The target is the FAD assembly factor SdhE from Alphaproteobacteria. Its site is a largely helical surface bordered by loops, and the binder is a nanobody.

Target sequence: MTEPIELKRKRLLYRSKYCGNKEMDLILGTFAERNLETLSELQLNRYDELIRTPDLDLYDWIIGRKPVPPEFDHDVMKLLQAFKFYVERSESY

Starting nanobody, numbered sequentially: QVQLVESGGGLVQAGGSLRLSCAASGFTYGINNAYWYRQAPGKEREWVAAILGPGGITRYADSVKGRFTISRDNAKNTVYLQMNSLKPEDTAVYYCNVVTVDGLGIVRLYWGQGTQVTVSA

This is the structural model for those sequences.
Amino acid sequence: MTEPIELKRKRLLYRSKYCGNKEMDLILGTFAERNLETLSELQLNRYDELIRTPDLDLYDWIIGRKPVPPEFDHDVMKLLQAFKFYVERSESY
Amino acid sequence: QVQLVESGGGLVQAGGSLRLSCAASGFTYGINNAYWYRQAPGKEREWVAAILGPGGITRYADSVKGRFTISRDNAKNTVYLQMNSLKPEDTAVYYCNVVTVDGLGIVRLYWGQGTQVTVSA
Repeated sequence: MTEPIELKRKRLLYRSKYCGNKEMDLILGTFAERNLETLSELQLNRYDELIRTPDLDLYDWIIGRKPVPPEFDHDVMKLLQAFKFYVERSESY
Repeated sequence: QVQLVESGGGLVQAGGSLRLSCAASGFTYGINNAYWYRQAPGKEREWVAAILGPGGITRYADSVKGRFTISRDNAKNTVYLQMNSLKPEDTAVYYCNVVTVDGLGIVRLYWGQGTQVTVSA
């Protein structure tokens, strides 16, 4: 029943680059390129839920504009919040 | 090898103060985000404070706002929690949680082993 972990990584990499807006594509696409291979399957499932759930305020949570709801305040959210500062440092707009 | 070592816990009377430290060693690129959590016996671990990004944006749980201050010393790779006006309800094991991003953009999250804080009436 479960998707093989390597196929899940490839699918998530693709989804991360084509999220629908330029700022999110940059943050998520770069995060995925650098980090999806080191995530556990539980972490990949958490990431998958964040990027495929419609109507989430994901960008606002990552940049700290809105508080993160308790149900999404997990390790993957913390990774994304820290990664945002790497993108600001490494990639100019 | 990466290690987080908390210190500064102990026994203190209500109204007193303690300063917790979380020293990070083996981190080449420093601390990006840091958090303090605590866990009282029989309760779930709860968030206490956060310090985020190079600018050091701080956030606090309502139960500690105005009494606790999170800070850091980037030169020493150390995070602090200054706890003032301590109450018996603050009794818990306090855990440091640190997130780092290296030069390749790989993000890692680490937990310390915890330090006991006991506040007597």

Initially, the binder's CDR3 valines cover a hydrophobic patch around target Leu79, Ala82 and Phe83, while that loop's backbone hydrogen-bonds to target Arg34 and Asn35. All structures and outcomes here are computed rather than measured. Each design modifies the incumbent, the best so far, and only improvements carry forward.

## Design 1

Problem: Would Asn33Tyr in CDR1 loosen the binder's grip?

Solution: Yes, the predicted grip loosens. Tyrosine touches target Ala82 as asparagine did, but binder Arg59 loses its hydrogen bond to the target's Gly64 backbone. The larger ring may shift the binder.

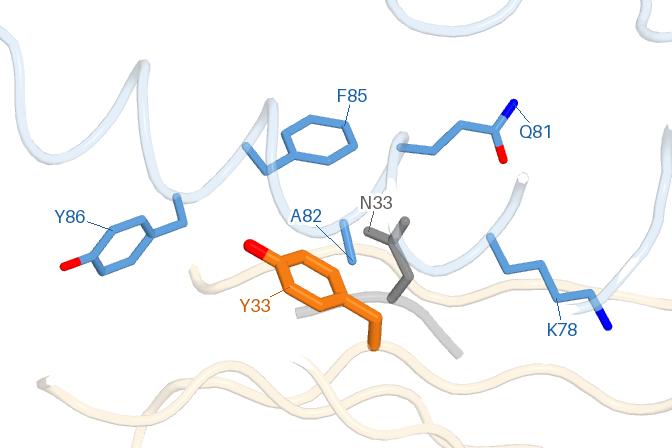
Asn33Tyr near target Gln81 and Ala82, with the old side chain gray, the new orange and the target blue. In every panel, a dashed line is a polar contact in that particular model; the text goes by what most predictions agree on, which may be fewer bonds.

## Design 2

Problem: Where does Gly53Ser+Gly105Leu+Val107Pro stand against the incumbent?

Solution: Far behind, with no reliable pose predicted. Binder Gly105 and Val107 had made backbone hydrogen bonds to target Asn35. Proline lacks an amide hydrogen and could disrupt this pairing, though no change is isolated.

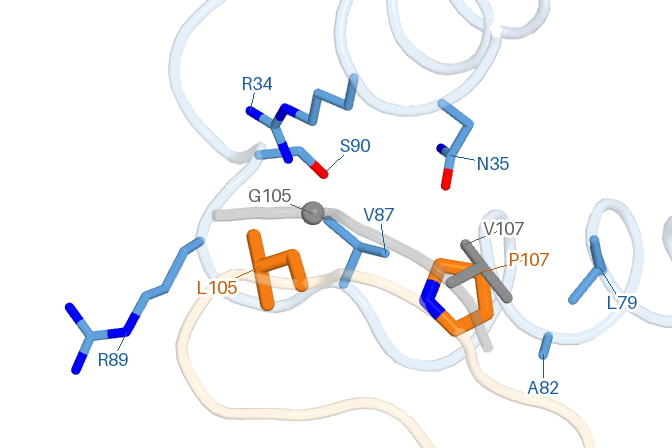
Val107Pro and Gly105Leu with target Arg34, Asn35 and Leu79.

## Design 3

Problem: Does Arg59Asn+Ile106Glu+Arg108Val make a stronger or weaker binder?

Solution: Much weaker in prediction, and its placement becomes uncertain. Asparagine may be too short to reach target Gly64. The two CDR3 residues had only grazed the target, but their replacements could also contribute.

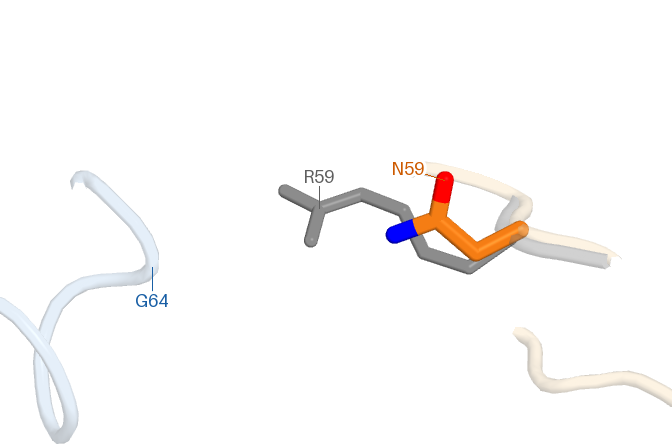
Arg59Asn near target Gly64, overlaid on the incumbent's pose.

## Design 4

Problem: How does Gly53Phe+Pro54Trp+Ile106His compare in affinity?

Solution: Its predicted affinity roughly matches the incumbent's. In CDR2, Phe53 reaches target Ile63 and Trp54 replaces proline against target Phe85, while CDR3's His106 settles against target Arg34. The added packing brings no clear net benefit.

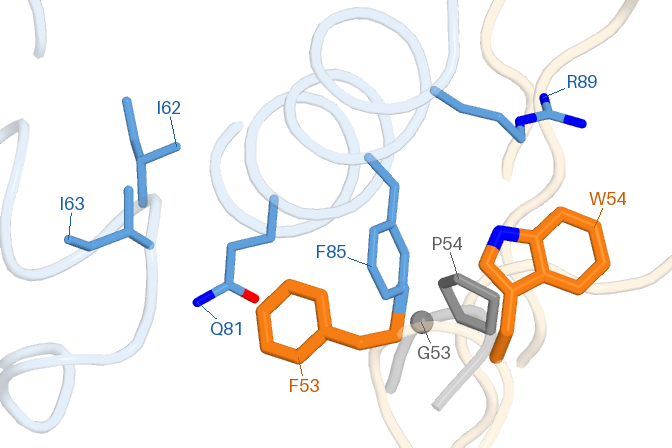
Gly53Phe and Pro54Trp with target Ile63 and Phe85.

## Design 5

Problem: Tighter or looser binding after Arg59His in CDR2?

Solution: Tighter in prediction, so this becomes the incumbent. Histidine keeps the hydrogen bond to target Gly64. Binder Tyr37, in the framework, gains packing and a hydrogen bond with target Asp73, and binder Leu52 meets target Phe85. A shorter, mostly neutral side chain may sit better beside target Arg65 and Lys66.

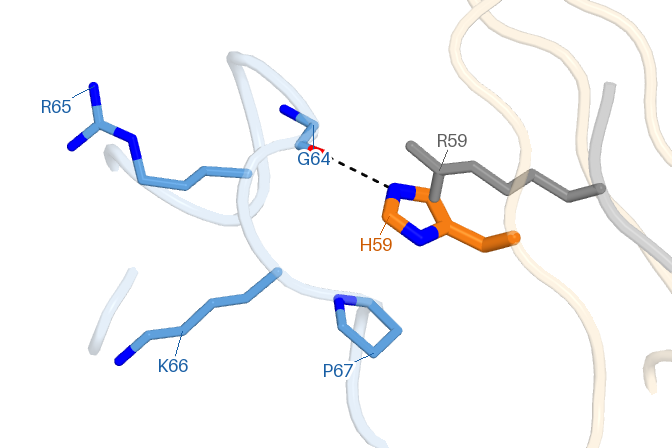
Arg59His beside target Gly64, Arg65, Lys66 and Pro67.

## Design 6

Problem: Does Val101Ile in CDR3 make the binder less sticky?

Solution: Yes, it is modelled as less sticky. Isoleucine retains target Ala82 and Tyr86 but loses Phe83, suggesting that the extra carbon spoils a close fit.

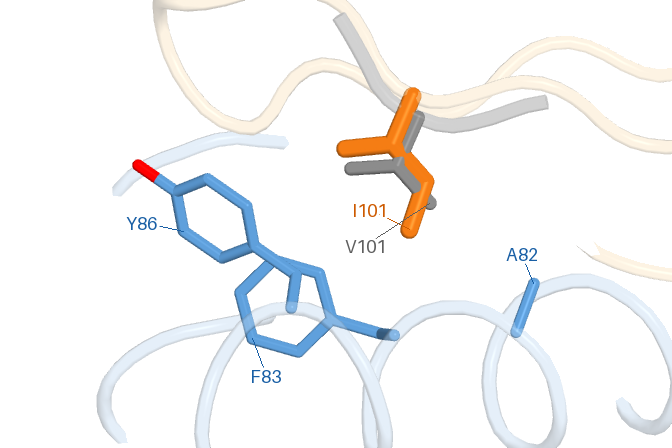
Val101Ile with target Ala82, Phe83 and Tyr86.

## Design 7

Problem: Would Asn32Gly in CDR1 cost the binder grip?

Solution: Yes, the predicted grip loosens sharply. Asparagine brushed target Ala82, Phe85 and Arg89. Glycine makes no lasting contact, and binder His59 loses its bond to target Gly64. Added flexibility may unsettle CDR1.

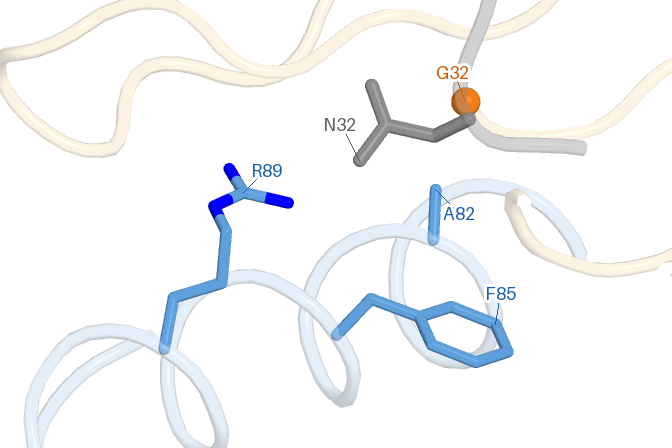
Asn32Gly with target Ala82, Phe85 and Arg89.

## Design 8

Problem: Where does Leu52Arg+Gly53Ser+Gly105Leu stand?

Solution: Far behind the incumbent, without a dependable predicted pose. Binder Leu52 lay against target Gln81 and Phe85, where a charge may be unwelcome. Both glycine changes also appeared in Design 2, however, and remain suspects.

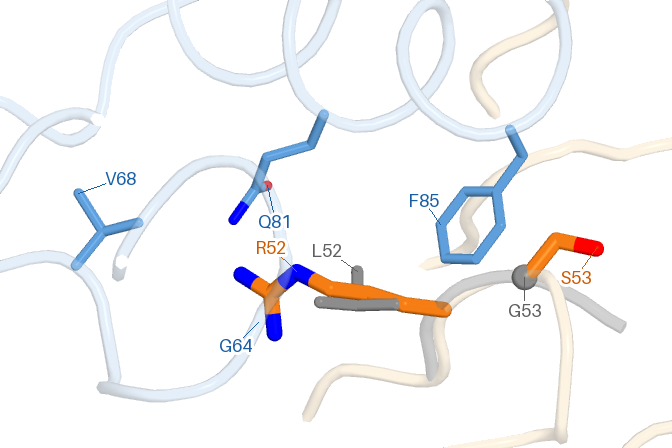
Leu52Arg and Gly53Ser near target Gln81 and Phe85, overlaid on the incumbent's pose.

## Design 9

Problem: Is the binder stronger or weaker with Arg108Lys in CDR3?

Solution: Neither; predicted binding is comparable, and arginine stays. Both residues are positive and merely skim target Leu79.

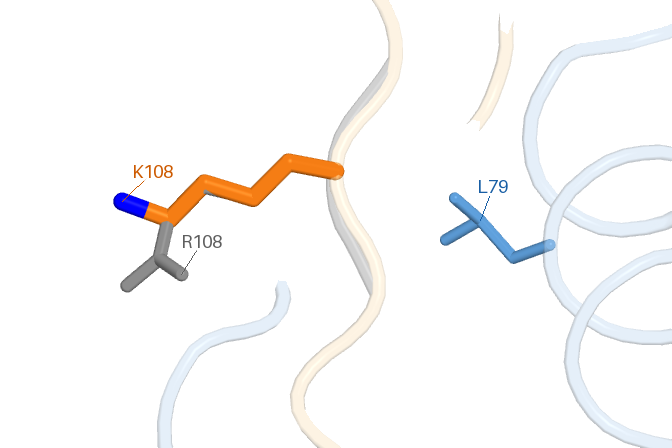
Arg108Lys beside target Leu79.

## Design 10

Problem: How does Asn32Thr+Val107Ala+Leu109Ile compare in affinity?

Solution: It is predicted to outperform the incumbent and replaces it. Binder Thr32 packs against target Ala82 and Phe85, which asparagine only brushed. Binder Ala107 gives up target Phe31 and Phe83 but keeps Leu79 and the backbone bond to Asn35. Binder Ile109 retains target Asp75 and trades Lys78 for Leu79, while binder His59 gains target Lys66. Compact side chains may seat the binder better, but no single change can take the credit.

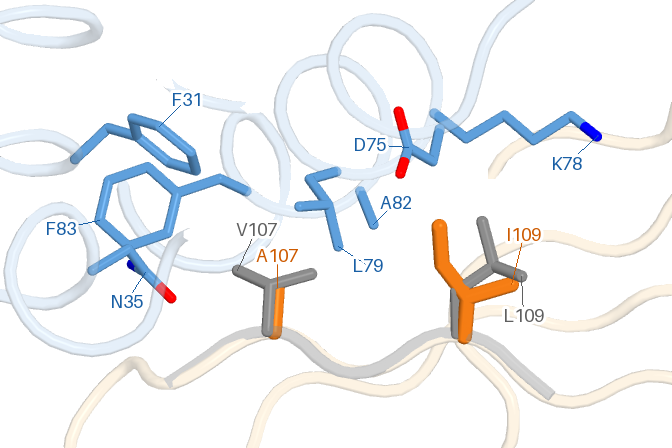
Val107Ala and Leu109Ile with target Asn35, Asp75 and Leu79.

## Design 11

Problem: Tighter or looser after Gly105Gln in CDR3?

Solution: Much looser in prediction. Glutamine keeps the backbone bond to target Asn35 and adds packing with Arg34, Phe83 and Tyr86. Yet binder Leu104 loses its backbone bond to target Arg34, and target Phe85 exchanges binder Thr32 and Pro54 for Ile57. Accommodating a side chain here seems to displace the binder.

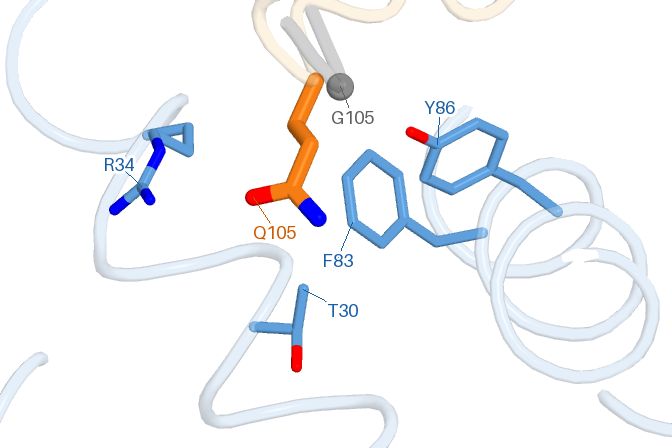
Gly105Gln with target Arg34, Phe83 and Tyr86.

## Design 12

Problem: Is the binder less sticky with Leu52Asn+Asn97Met+Asp102Phe?

Solution: Yes, it is predicted to be far less sticky, with no settled pose. Methionine cannot reproduce binder Asn97's side-chain hydrogen bond to target Lys78, and binder Asn52 is polar where leucine met target Phe85. Either could matter, as could replacing binder Asp102, which grazed target Tyr86.

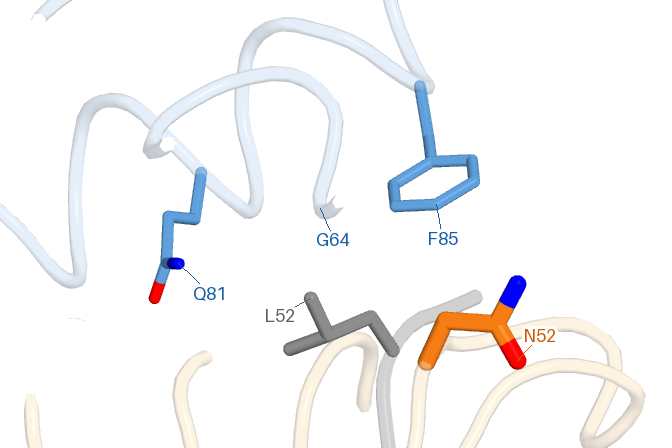
Leu52Asn near target Gln81 and Phe85, overlaid on the incumbent's pose.

## Design 13

Problem: Would Asn33Asp loosen the grip?

Solution: Yes, the predicted loss is large, and no reliable pose emerges. In the incumbent, binder Asn33 hydrogen-bonds to the target's Gln81 backbone. Aspartate is similar in shape but charged and unable to donate that bond, a likely explanation.

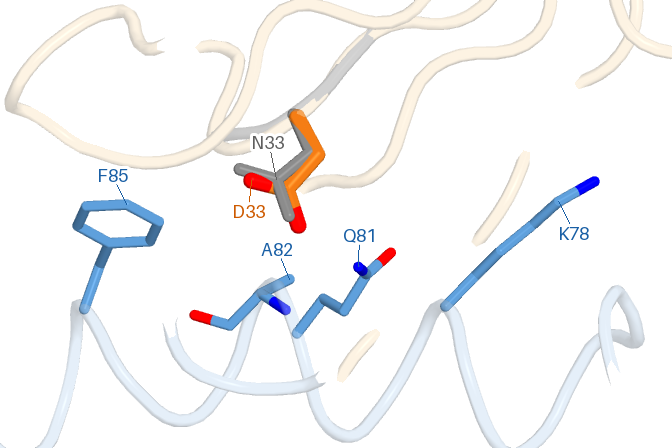
Asn33Asp near target Gln81 and Ala82, overlaid on the incumbent's pose.

## Design 14

Problem: Where does Gly105Phe+Ala107Lys+Ile109His stand?

Solution: Far behind in predicted binding, with its placement unresolved. Binder Ala107 and Ile109 covered target Leu79, a nonpolar residue that probably suits lysine and histidine poorly. Their effects cannot be separated from the glycine change.

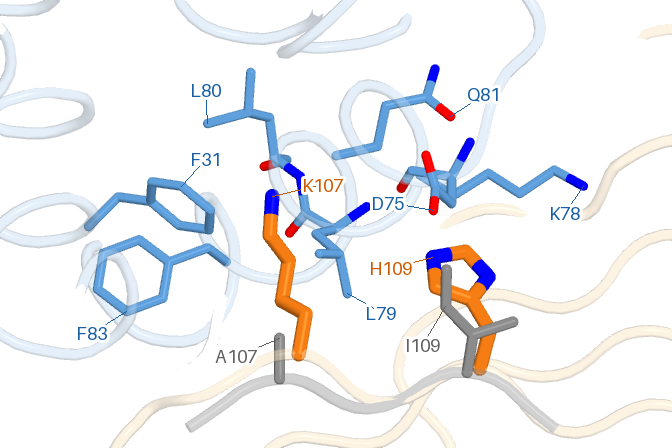
Ile109His and Ala107Lys near target Asp75 and Leu79, overlaid on the incumbent's pose.

## Design 15

Problem: Does Gly105Phe alone give a stronger or weaker binder?

Solution: Much weaker, by prediction. The backbone bond to target Asn35 survives and the ring reaches target Arg34, Phe83 and Tyr86. Despite further new contacts, binder Val99 leaves target Lys78 and Leu79, and binder Pro54 leaves target Phe85. As with glutamine, bulk here appears to disturb the wider fit.

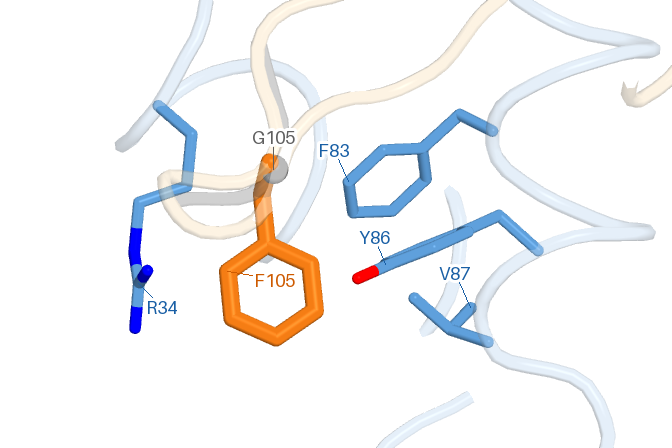
Gly105Phe with target Arg34, Phe83 and Tyr86.

## Design 16

Problem: How does Tyr35Arg in CDR1 compare in affinity?

Solution: Its expected affinity falls far short, with no trustworthy pose. The tyrosine lay against target Lys78 and hydrogen-bonded to target Gln81. Arginine removes the ring and may repel the lysine.

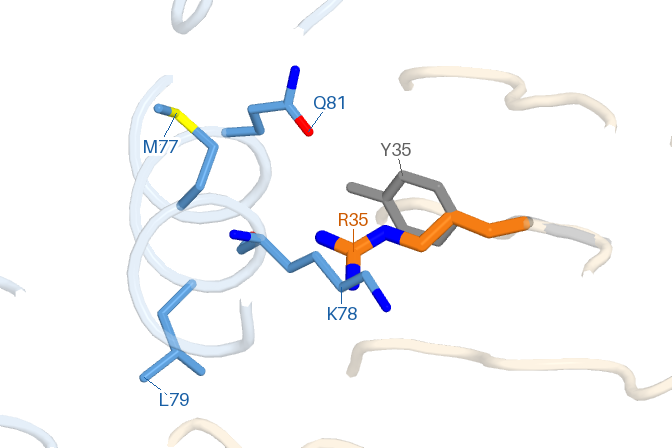
Tyr35Arg near target Lys78 and Gln81, overlaid on the incumbent's pose.

## Design 17

Problem: Tighter or looser after Tyr35Phe?

Solution: Looser in prediction, though less drastically than with arginine. The ring still meets target Lys78, but the bond to target Gln81 disappears. Binder Asn33 also loses its bond to that residue, and binder Val99 leaves target Leu79. The hydroxyl apparently helps align the neighbouring contacts.

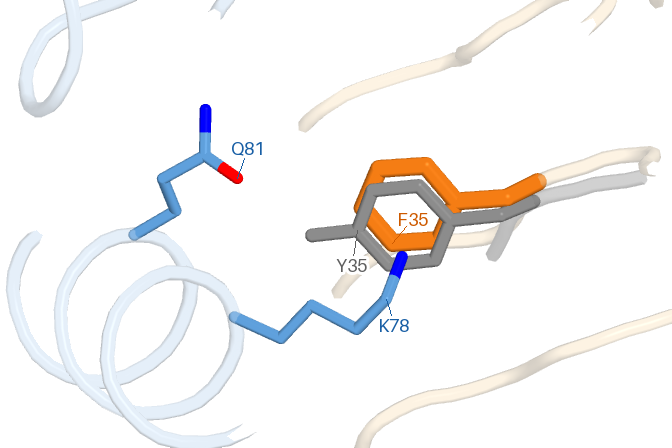
Tyr35Phe with target Lys78 and Gln81.

## Design 18

Problem: Does Leu52Ala+Val101Asp+Ile106Leu make the binder less sticky?

Solution: Yes, far less in prediction, leaving its pose uncertain. Aspartate puts a charge where valine met target Ala82, Phe83 and Tyr86, and alanine offers target Phe85 less surface. Both are plausible causes, though the peripheral Ile106Leu cannot be excluded.

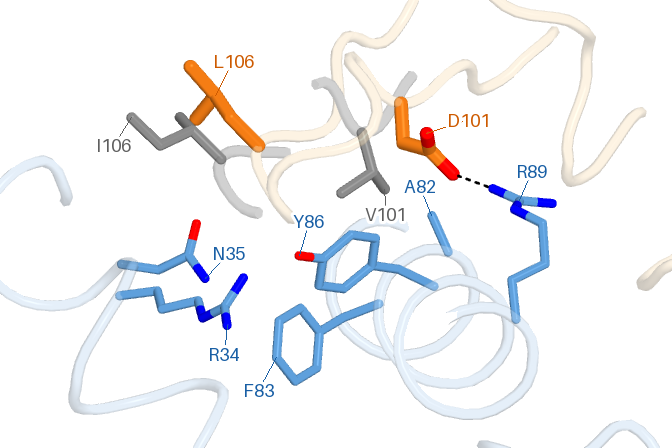
Val101Asp and Ile106Leu with target Arg34, Phe83 and Tyr86.

## What this target wants

The best design is Design 10, carrying Asn32Thr+Arg59His+Val107Ala+Leu109Ile. It is predicted to bind far better than the start, with moderate confidence in its interface.

Final sequence: QVQLVESGGGLVQAGGSLRLSCAASGFTYGITNAYWYRQAPGKEREWVAAILGPGGITHYADSVKGRFTISRDNAKNTVYLQMNSLKPEDTAVYYCNVVTVDGLGIARIYWGQGTQVTVSA

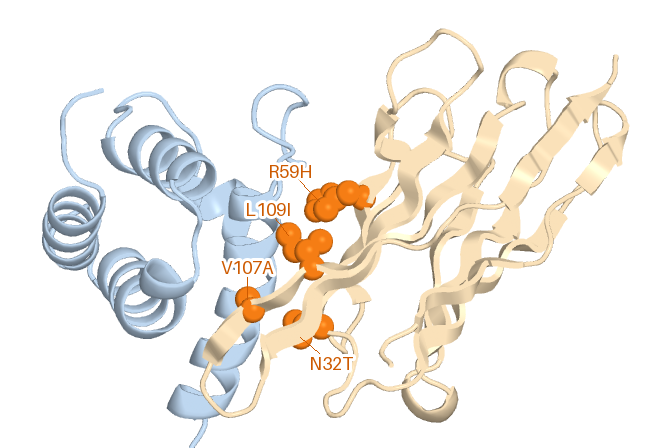
The final complex, with the target pale blue, the binder pale orange and the changed side chains as orange spheres.

The predictions favor compact nonpolar side chains over target Leu79, Ala82 and Phe83, supplied by binder Val99, Val101, Ala107 and Ile109. Binder Thr32, Leu52 and Pro54 cover target Phe85. The changes at binder positions 32, 107 and 109 are supported only as a group.

They also favor well-placed hydrogen bonds: binder Asn33 and Tyr35 to target Gln81, binder Tyr37 and Asn97 to target Lys78, binder His59 to target Gly64, and the CDR3 backbone to target Arg34 and Asn35.

In the binder, they argue against adding bulk at Gly105 or Val101, placing glycine at 32, and replacing Asn33 or Tyr35. Combined changes also suggest, less firmly, keeping charges off the hydrophobic patch. Extra contacts alone do not ensure better predicted binding, particularly when they displace existing ones.